# Shaping an antibody interface against RsbW

The target is the serine-protein kinase RsbW from Enterobacteriaceae, or possibly one domain of it. The site of interest spans several β-strands and their adjoining loops, with a mixture of charged, polar and nonpolar side chains.

Target sequence: MSAVLTLPARLDALGPLADALAQFMAPLPVDDGWRFAFDLAVCEAAANVIRHALEETPARHFTVEFHRDDASAWVKLADDGNAIPDDRLDAARDRAQDDDAALMSEGGRGLMLIYACVDEVDYRAGQINSLTLRKRFTGDVVT

Starting antibody Fv: VH: QVQLVQSGAEVKKPGASVKVSCKASGYTFTDSFIHWVRQAPGQGLEWMGYINPGKGKTKYNEKFKGKATMTSDTSASTAYMELSSLRSDDTAVYYCARVERYFFGMDYWGQGTTVTVSS VL: DIVMTQSPSTLSASVGDRVTITCKASQSIFLDLAWYQQKPGKAPKLLISDAKIRQSGVPSRFSGSGSGTEFTLTISSLQPDDFATYFCQQTTTDDYTFGQGTKLEIK

The predicted pose of the binder on its target:
Amino acid sequence: MSAVLTLPARLDALGPLADALAQFMAPLPVDDGWRFAFDLAVCEAAANVIRHALEETPARHFTVEFHRDDASAWVKLADDGNAIPDDRLDAARDRAQDDDAALMSEGGRGLMLIYACVDEVDYRAGQINSLTLRKRFTGDVVT
Amino acid sequence: QVQLVQSGAEVKKPGASVKVSCKASGYTFTDSFIHWVRQAPGQGLEWMGYINPGKGKTKYNEKFKGKATMTSDTSASTAYMELSSLRSDDTAVYYCARVERYFFGMDYWGQGTTVTVSS
Amino acid sequence: DIVMTQSPSTLSASVGDRVTITCKASQSIFLDLAWYQQKPGKAPKLLISDAKIRQSGVPSRFSGSGSGTEFTLTISSLQPDDFATYFCQQTTTDDYTFGQGTKLEIK
């Protein structure tokens, strides 16, 4: 089941986003730790879109789509703003496994947390940018 | 009730130009992209490019740069594609298709415009 | 350019059959894939977006699966209305490459 939100580029939009995300996650076959991690990642992704891509411009908007299948949930954020630079994405990915907080800026810290909290992060840039976060429902590897 | 209605079939000689129109209705024209896709006889689908009527910006498949020109008239809710210097291998059906802003699927298509280039 | 390769190019099947069509991308496209149905003389119709998301009005017998480089379209019980050509399309880059198509014919 899919749902789509259109949100203004204001940080107070994170409240309505968090409410919609909680409703989406309620029926998922996951524990509260999973829900906390996914909520953190999605809210940090939205904050990045608001601050970086759309520069907190209230007249501009972005969308958030919620999706699931039997094995995972994923969230796609789309905007028509500034793209995330490749070197910033690479730095965030590399530092997600690093305990050293000295490398974090507010935007870079948020991106690093996203990579640490979900299983897959996909980003495409163009006239429309799209960031997709996917987290699998199971945490254990069966051998 | 989203609808895209294209202009009628065209028969042209090599070297001529053609301008295909695509009139949109049932949605806010500037809230979506118009993509152009061609299909040569018995062939598959080939993406040509798009226009964003809200910003007036275009993106072309490299193959069609210099061949195709995409424009729009927001007051008429109409997109246009002009093909120049026509050759026989430009013979195809040309489709317009809508992609909603922030999405990527072509959810509504025009009926197609057949352009035939023959000597 | 991302090359999208469909298989098979032609598929013969009977009403009631379970049918799968495969689409392979030359590099990872994550979930950024659409499926279209085209009947002779008609424009394509969007069936599936983002690899797995069925469009409104599309029968539940159609489903999409896969991620990364390999994707499938499945029709669980073929109906007479399903004999058509099917196309996949990558949507991960601003060049929107289509597969070459799979023609589904009545046996």

All structures and outcomes here are computed predictions, not laboratory measurements. Residues are numbered sequentially along each chain, not by an antibody scheme. Binder residues are marked heavy or light, and unmarked residues belong to the target. The starting Fv, which cannot be placed reliably on RsbW, serves as the best design so far until a variant surpasses it.

## 1. Heavy Y102F

This mutation removes the hydroxyl from heavy Tyr102 in CDR-H3, which has no assignable contacts. The variant is predicted to be a weaker binder than the starting design. Its placement is also uncertain, so contacts cannot explain the decline.

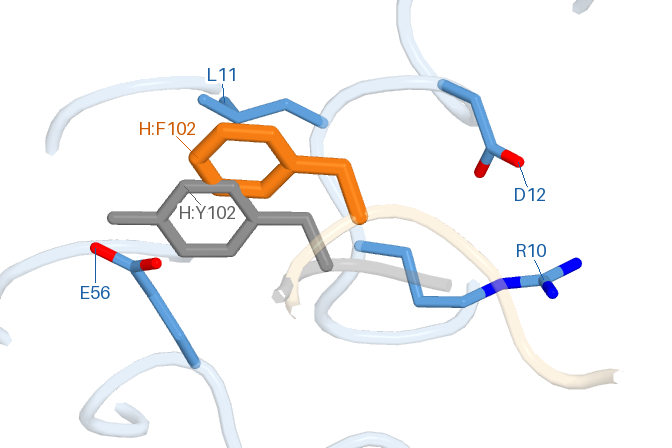
Heavy Y102F (old side chain gray, new orange) with target Arg10, Leu11, Asp12 and Glu56 (blue), the old binder overlaid on the new pose. Throughout, dashed lines are the polar contacts of just the one model drawn; the text follows the consensus of the predictions, so the two can differ.

## 2. Light F30D

Light Phe30 in CDR-L1, also without known partners, trades its ring for a short acid. Modelled binding is down against the starting design. No dependable arrangement emerges to suggest why.

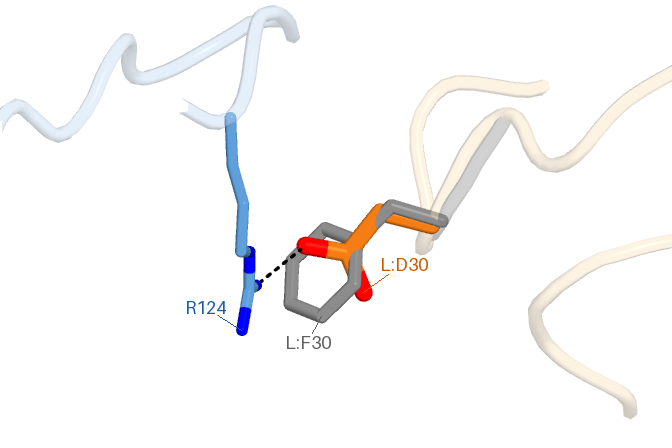
Light F30D with Arg124, the old binder overlaid on the new pose.

## 3. Heavy Y102N

Heavy Tyr102, its contacts still undefined, becomes a smaller, polar asparagine. This variant is expected to bind more weakly than the starting design. The complex remains unresolved, as does the cause.

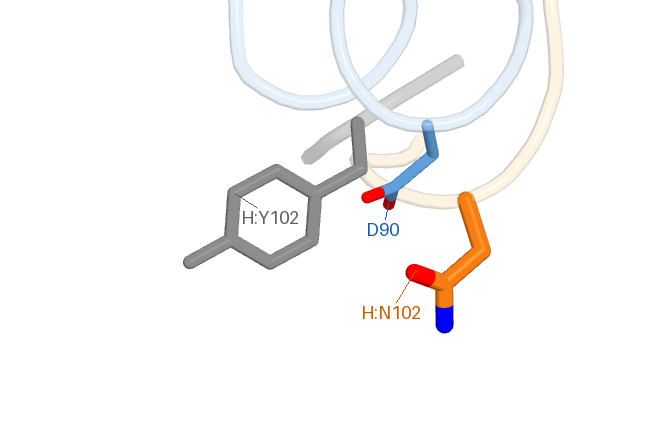
Heavy Y102N with Asp90, the old binder overlaid on the new pose.

## 4. Heavy Y50L and Y102E

Two tyrosines without established contacts change: heavy Tyr50 in CDR-H2 to leucine, and heavy Tyr102 to glutamate. With both in place, predicted binding falls. The Fv still lacks a settled position, and neither mutation can be blamed individually.

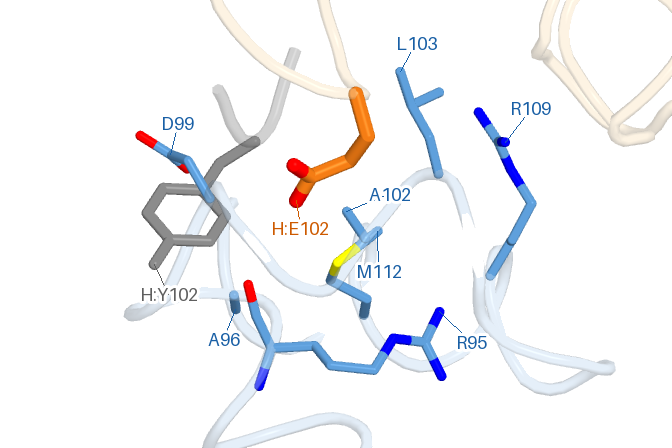
Heavy Y102E with Arg95, Asp99 and Arg109, the old binder overlaid on the new pose.

## 5. Heavy Y102F and light T92S

Heavy Y102F returns alongside removal of a methyl group from light Thr92 in CDR-L3. Neither original residue has defined partners. The variant is a stronger predicted binder than the starting design, and both mutations carry forward.

An interface now emerges. Heavy Phe102 rests against Thr63, Ala78, Asp79, Asp80 and Ile128, while light Ser92 grazes Arg124. Since heavy Y102F alone is unfavorable, the gain presumably comes from the serine or the combination.

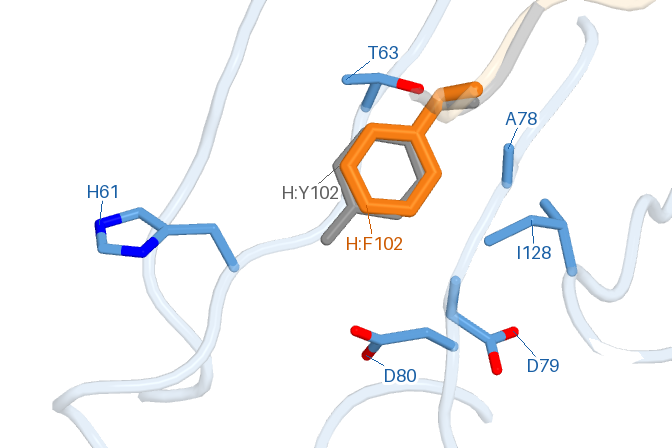
Heavy Y102F with Thr63, Ala78, Asp79, Asp80 and Ile128.

## 6. Light T91Y

Light Thr91, in marginal contact with Arg124, becomes tyrosine. Computed binding is up against the best design so far, and the mutation is kept. Light Tyr91 hydrogen-bonds to Arg124 through its own backbone, so the ring may help indirectly by positioning CDR-L3.

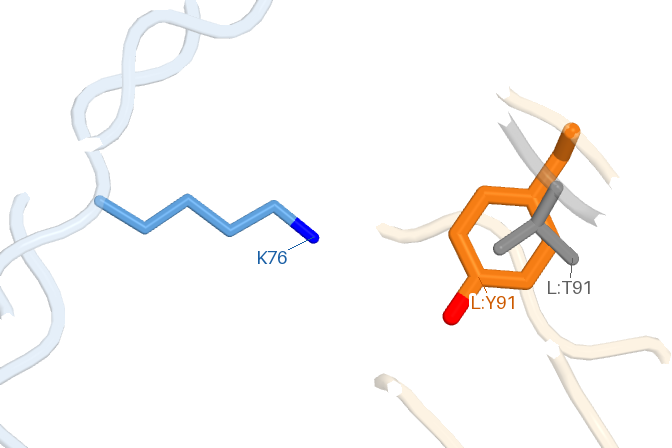
Light T91Y with Lys76.

## 7. Light T93Q

Light Thr93, whose backbone hydrogen-bonds to Arg124, becomes glutamine. The variant is expected to show weaker binding than the best design so far. Light Gln93 only brushes Ala125, and Arg124 loses both that bond and one with light Tyr96. The β-branched threonine probably supports a loop shape that suits the arginine.

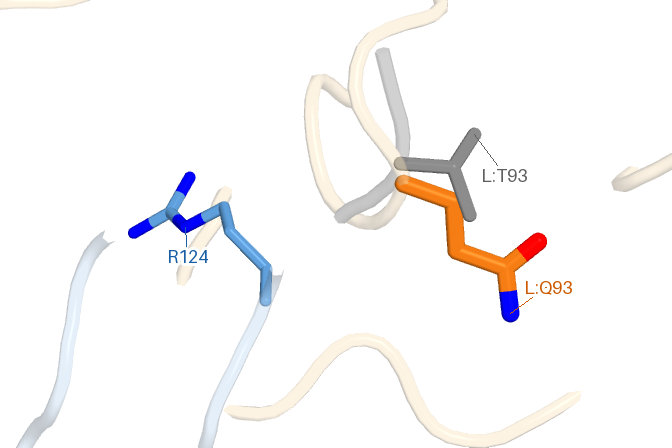
Light T93Q with Arg124.

## 8. Light F30N and S92Y

Asparagine replaces light Phe30, which now lies against Glu120, Asp122 and Thr132, and tyrosine replaces light Ser92, which skims Arg124. With this pair in place, predicted binding falls sharply. The Fv no longer docks reliably. Lost ring packing, crowding near Arg124, or both could be responsible.

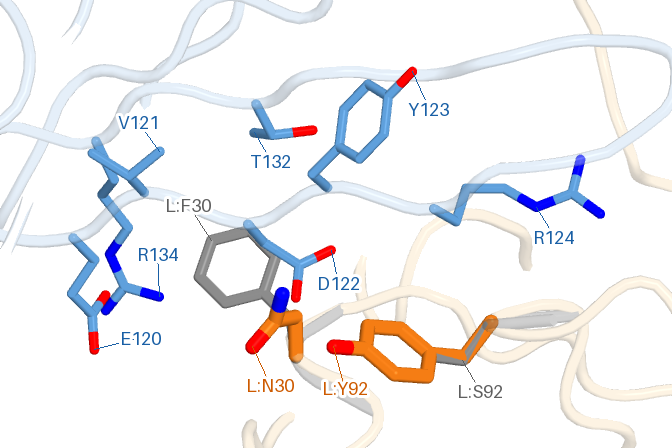
Light F30N and S92Y with Glu120, Asp122, Arg124 and Thr132, overlaid on the earlier design's pose.

## 9. Heavy N52D

Heavy Asn52 in CDR-H2, just within reach of Gln127, becomes the similarly shaped but charged aspartate. The variant is predicted to be a stronger binder than the best design so far and replaces it. Heavy Asp52 has no persistent target partner, so direct contacts leave the gain unexplained.

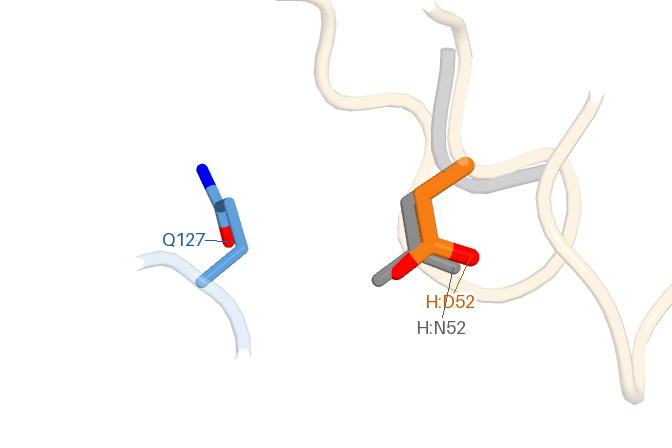
Heavy N52D with Gln127.

## 10. Heavy K57H and F102S

Histidine replaces heavy Lys57, which leans on Gln127, and serine replaces heavy Phe102, which covers the patch around Ala78 and Ile128. Modelled binding is far down against the best design so far, and placement becomes uncertain. Serine's inability to cover that patch is a plausible cause, though the histidine may contribute.

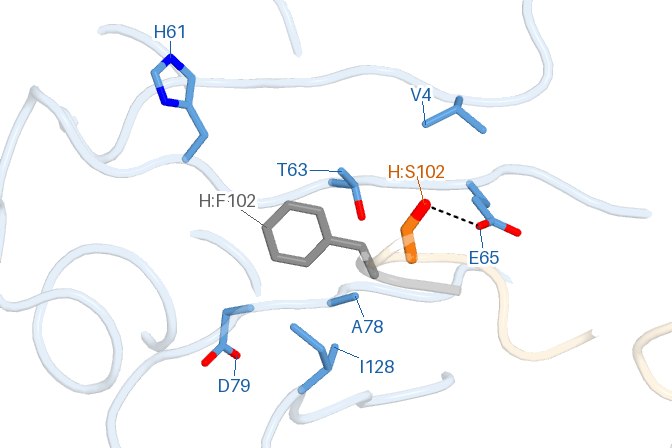
Heavy F102S with Thr63, Ala78, Asp79 and Ile128.

## 11. Heavy R101Y

Heavy Arg101 in CDR-H3, which scarcely meets Asp80 and Ile128, becomes tyrosine. The variant is expected to bind more weakly than the best design so far. Yet heavy Tyr101 packs against both residues and hydrogen-bonds to Asp80. These contacts do not explain the decline, although losing a positive charge near an acidic loop might.

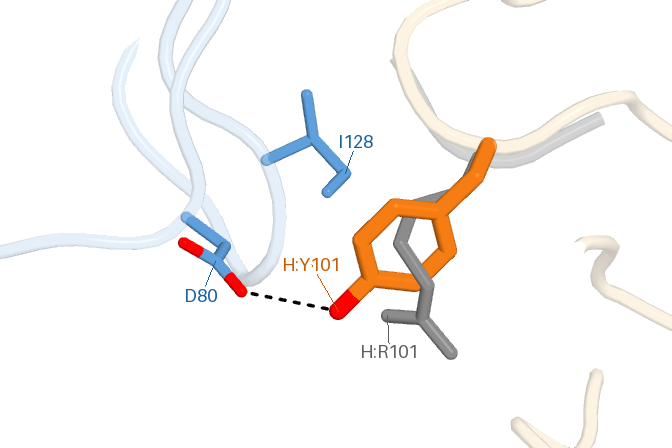
Heavy R101Y with Asp80 and Ile128.

## 12. Light F30L

Light Phe30, lying across Glu120, Asp122 and Thr132, becomes leucine. With this mutation in place, computed binding falls steeply, and no trustworthy pose remains. Hydrophobicity alone appears insufficient: a flat ring probably fits these strands better than a smaller, branched side chain.

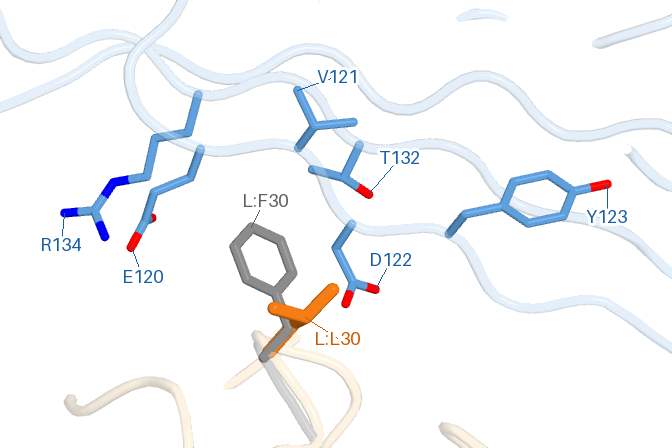
Light F30L with Glu120, Asp122 and Thr132, overlaid on the earlier design's pose.

## 13. Heavy K55I and light D94G

Isoleucine replaces heavy Lys55, which forms a salt bridge with Asp80 but sits near the like-charged Arg60. Glycine replaces light Asp94, which pairs with Arg124, contacts Gly126 and hydrogen-bonds to the backbone of Gln127.

The variant is a far weaker predicted binder than the best design so far and has no clear placement. Removing salt bridges from both chains is a likely cause, and glycine may also loosen CDR-L3, but the effects cannot be separated.

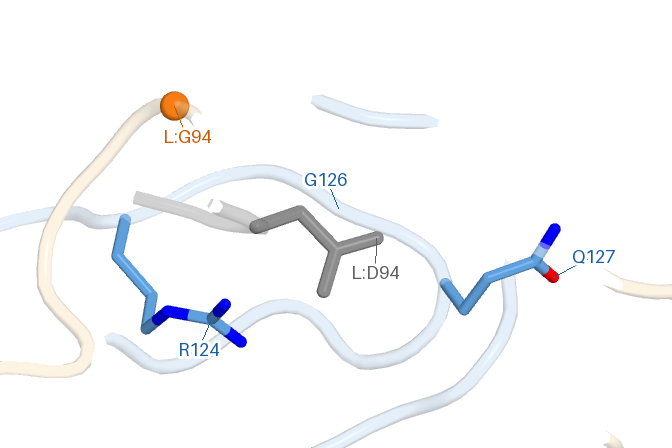
Light D94G with Arg124, Gly126 and Gln127, overlaid on the earlier design's pose.

## 14. Heavy K57V

Heavy Lys57, resting against Gln127, becomes the compact, neutral valine. Predicted binding is up against the best design so far, and the mutation is kept. Heavy Val57 preserves the packing, while heavy Asp52 gains a hydrogen bond to Gln127. Removing the long, charged lysine may free that aspartate to engage the target.

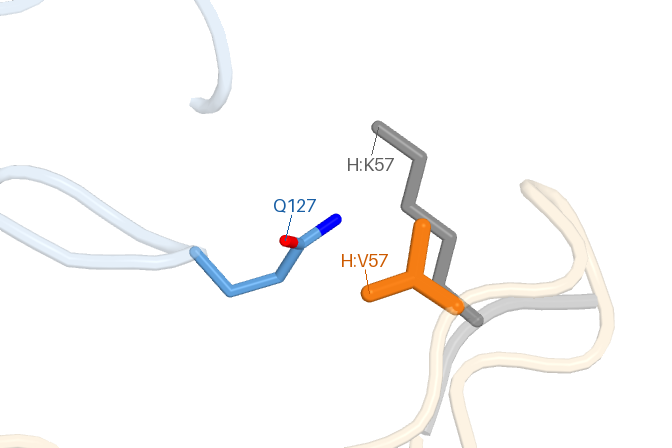
Heavy K57V with Gln127.

## 15. Light F30E

Glutamate replaces light Phe30 over Glu120, Asp122 and Thr132. The variant is expected to show much weaker binding than the best design so far. It cannot be positioned with confidence, probably because it both loses the ring and brings negative charge toward two target acids.

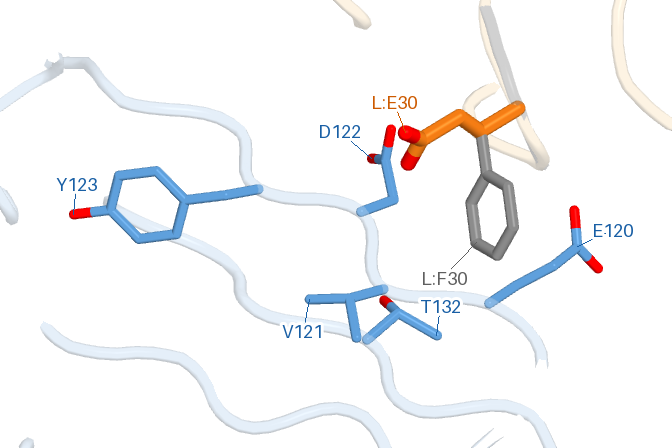
Light F30E with Glu120, Asp122 and Thr132, overlaid on the earlier design's pose.

## 16. Light L31V and T93M

Light Leu31, packed against Trp74, shortens to valine, while light Thr93, bonded through its backbone to Arg124, becomes methionine. With both in place, modelled binding falls greatly.

Light Val31 makes no lasting contact, light Met93 only grazes Arg124 and Ala125, and heavy Asp52 loses its bond to Gln127. Valine may be too short and methionine may reshape CDR-L3, but neither is tested alone.

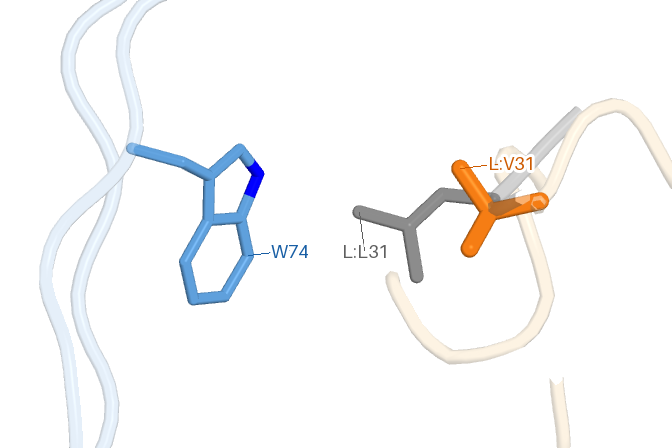
Light L31V with Trp74.

## 17. Light F30R

Light Phe30, still against Glu120, Asp122 and Thr132, becomes positively charged arginine. The variant is predicted to be a weaker binder than the best design so far.

Light Arg30 contacts Asp122 and Tyr123, hydrogen-bonding to the latter's backbone, and light Asp50 gains packing against Lys76. However, heavy Tyr50, heavy Asp52 and heavy Val57 all lose their hold on Gln127. Arginine seems to suit the acidic patch locally while shifting the Fv at the heavy chain's expense.

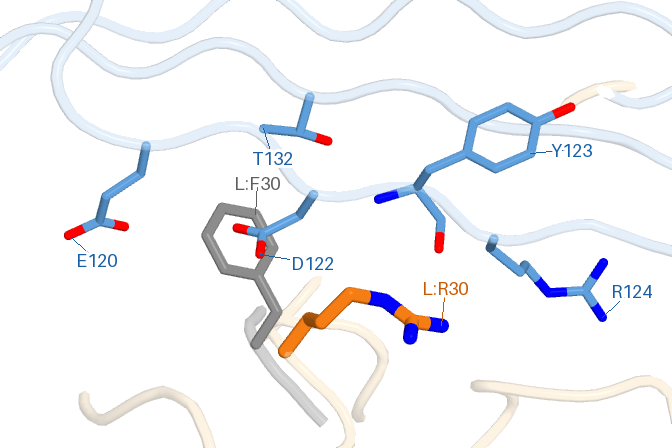
Light F30R with Glu120, Asp122, Tyr123 and Thr132.

## The final design

Variant 14 is the best overall, with far stronger predicted binding than the start and a confidently modelled interface. It carries heavy N52D, K57V and Y102F, and light T91Y and T92S.

Final Fv: VH: QVQLVQSGAEVKKPGASVKVSCKASGYTFTDSFIHWVRQAPGQGLEWMGYIDPGKGVTKYNEKFKGKATMTSDTSASTAYMELSSLRSDDTAVYYCARVERFFFGMDYWGQGTTVTVSS VL: DIVMTQSPSTLSASVGDRVTITCKASQSIFLDLAWYQQKPGKAPKLLISDAKIRQSGVPSRFSGSGSGTEFTLTISSLQPDDFATYFCQQYSTDDYTFGQGTKLEIK

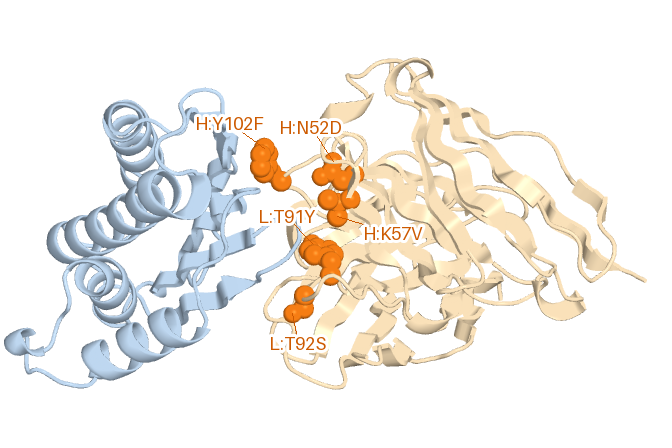
The final complex, with the target pale blue, the binder pale orange and side chains that differ from the start as orange spheres.

## What RsbW wants from a binder

Over the strands, the predictions favor broad nonpolar side chains. The clearest case is light Phe30, which outperforms every replacement tried. Heavy Phe102 near Ala78 and Ile128, and light Leu31 on Trp74, draw support only from paired mutations. Heavy Phe33, heavy Phe103 and heavy Phe104 add packing but are untested.

Around Arg124, the predictions favor a CDR-L3 that offers backbone hydrogen bonds from light Tyr91 and light Thr93, with small light Ser92 between them and an acid at light Asp94. Gln127 suits the ring of heavy Tyr50, the hydrogen-bonding heavy Asp52 and the compact heavy Val57. Further salt bridges join heavy Lys55 to Asp80, light Asp50 to Lys76, and light Lys52 to Asp69.

The predictions disfavor replacing the ring at light position 30, lengthening the side chain at light position 93, and removing the charges of heavy Lys55 and light Asp94 together. They also caution against pursuing local contacts alone: heavy R101Y and light F30R each make a new hydrogen bond yet lower predicted binding.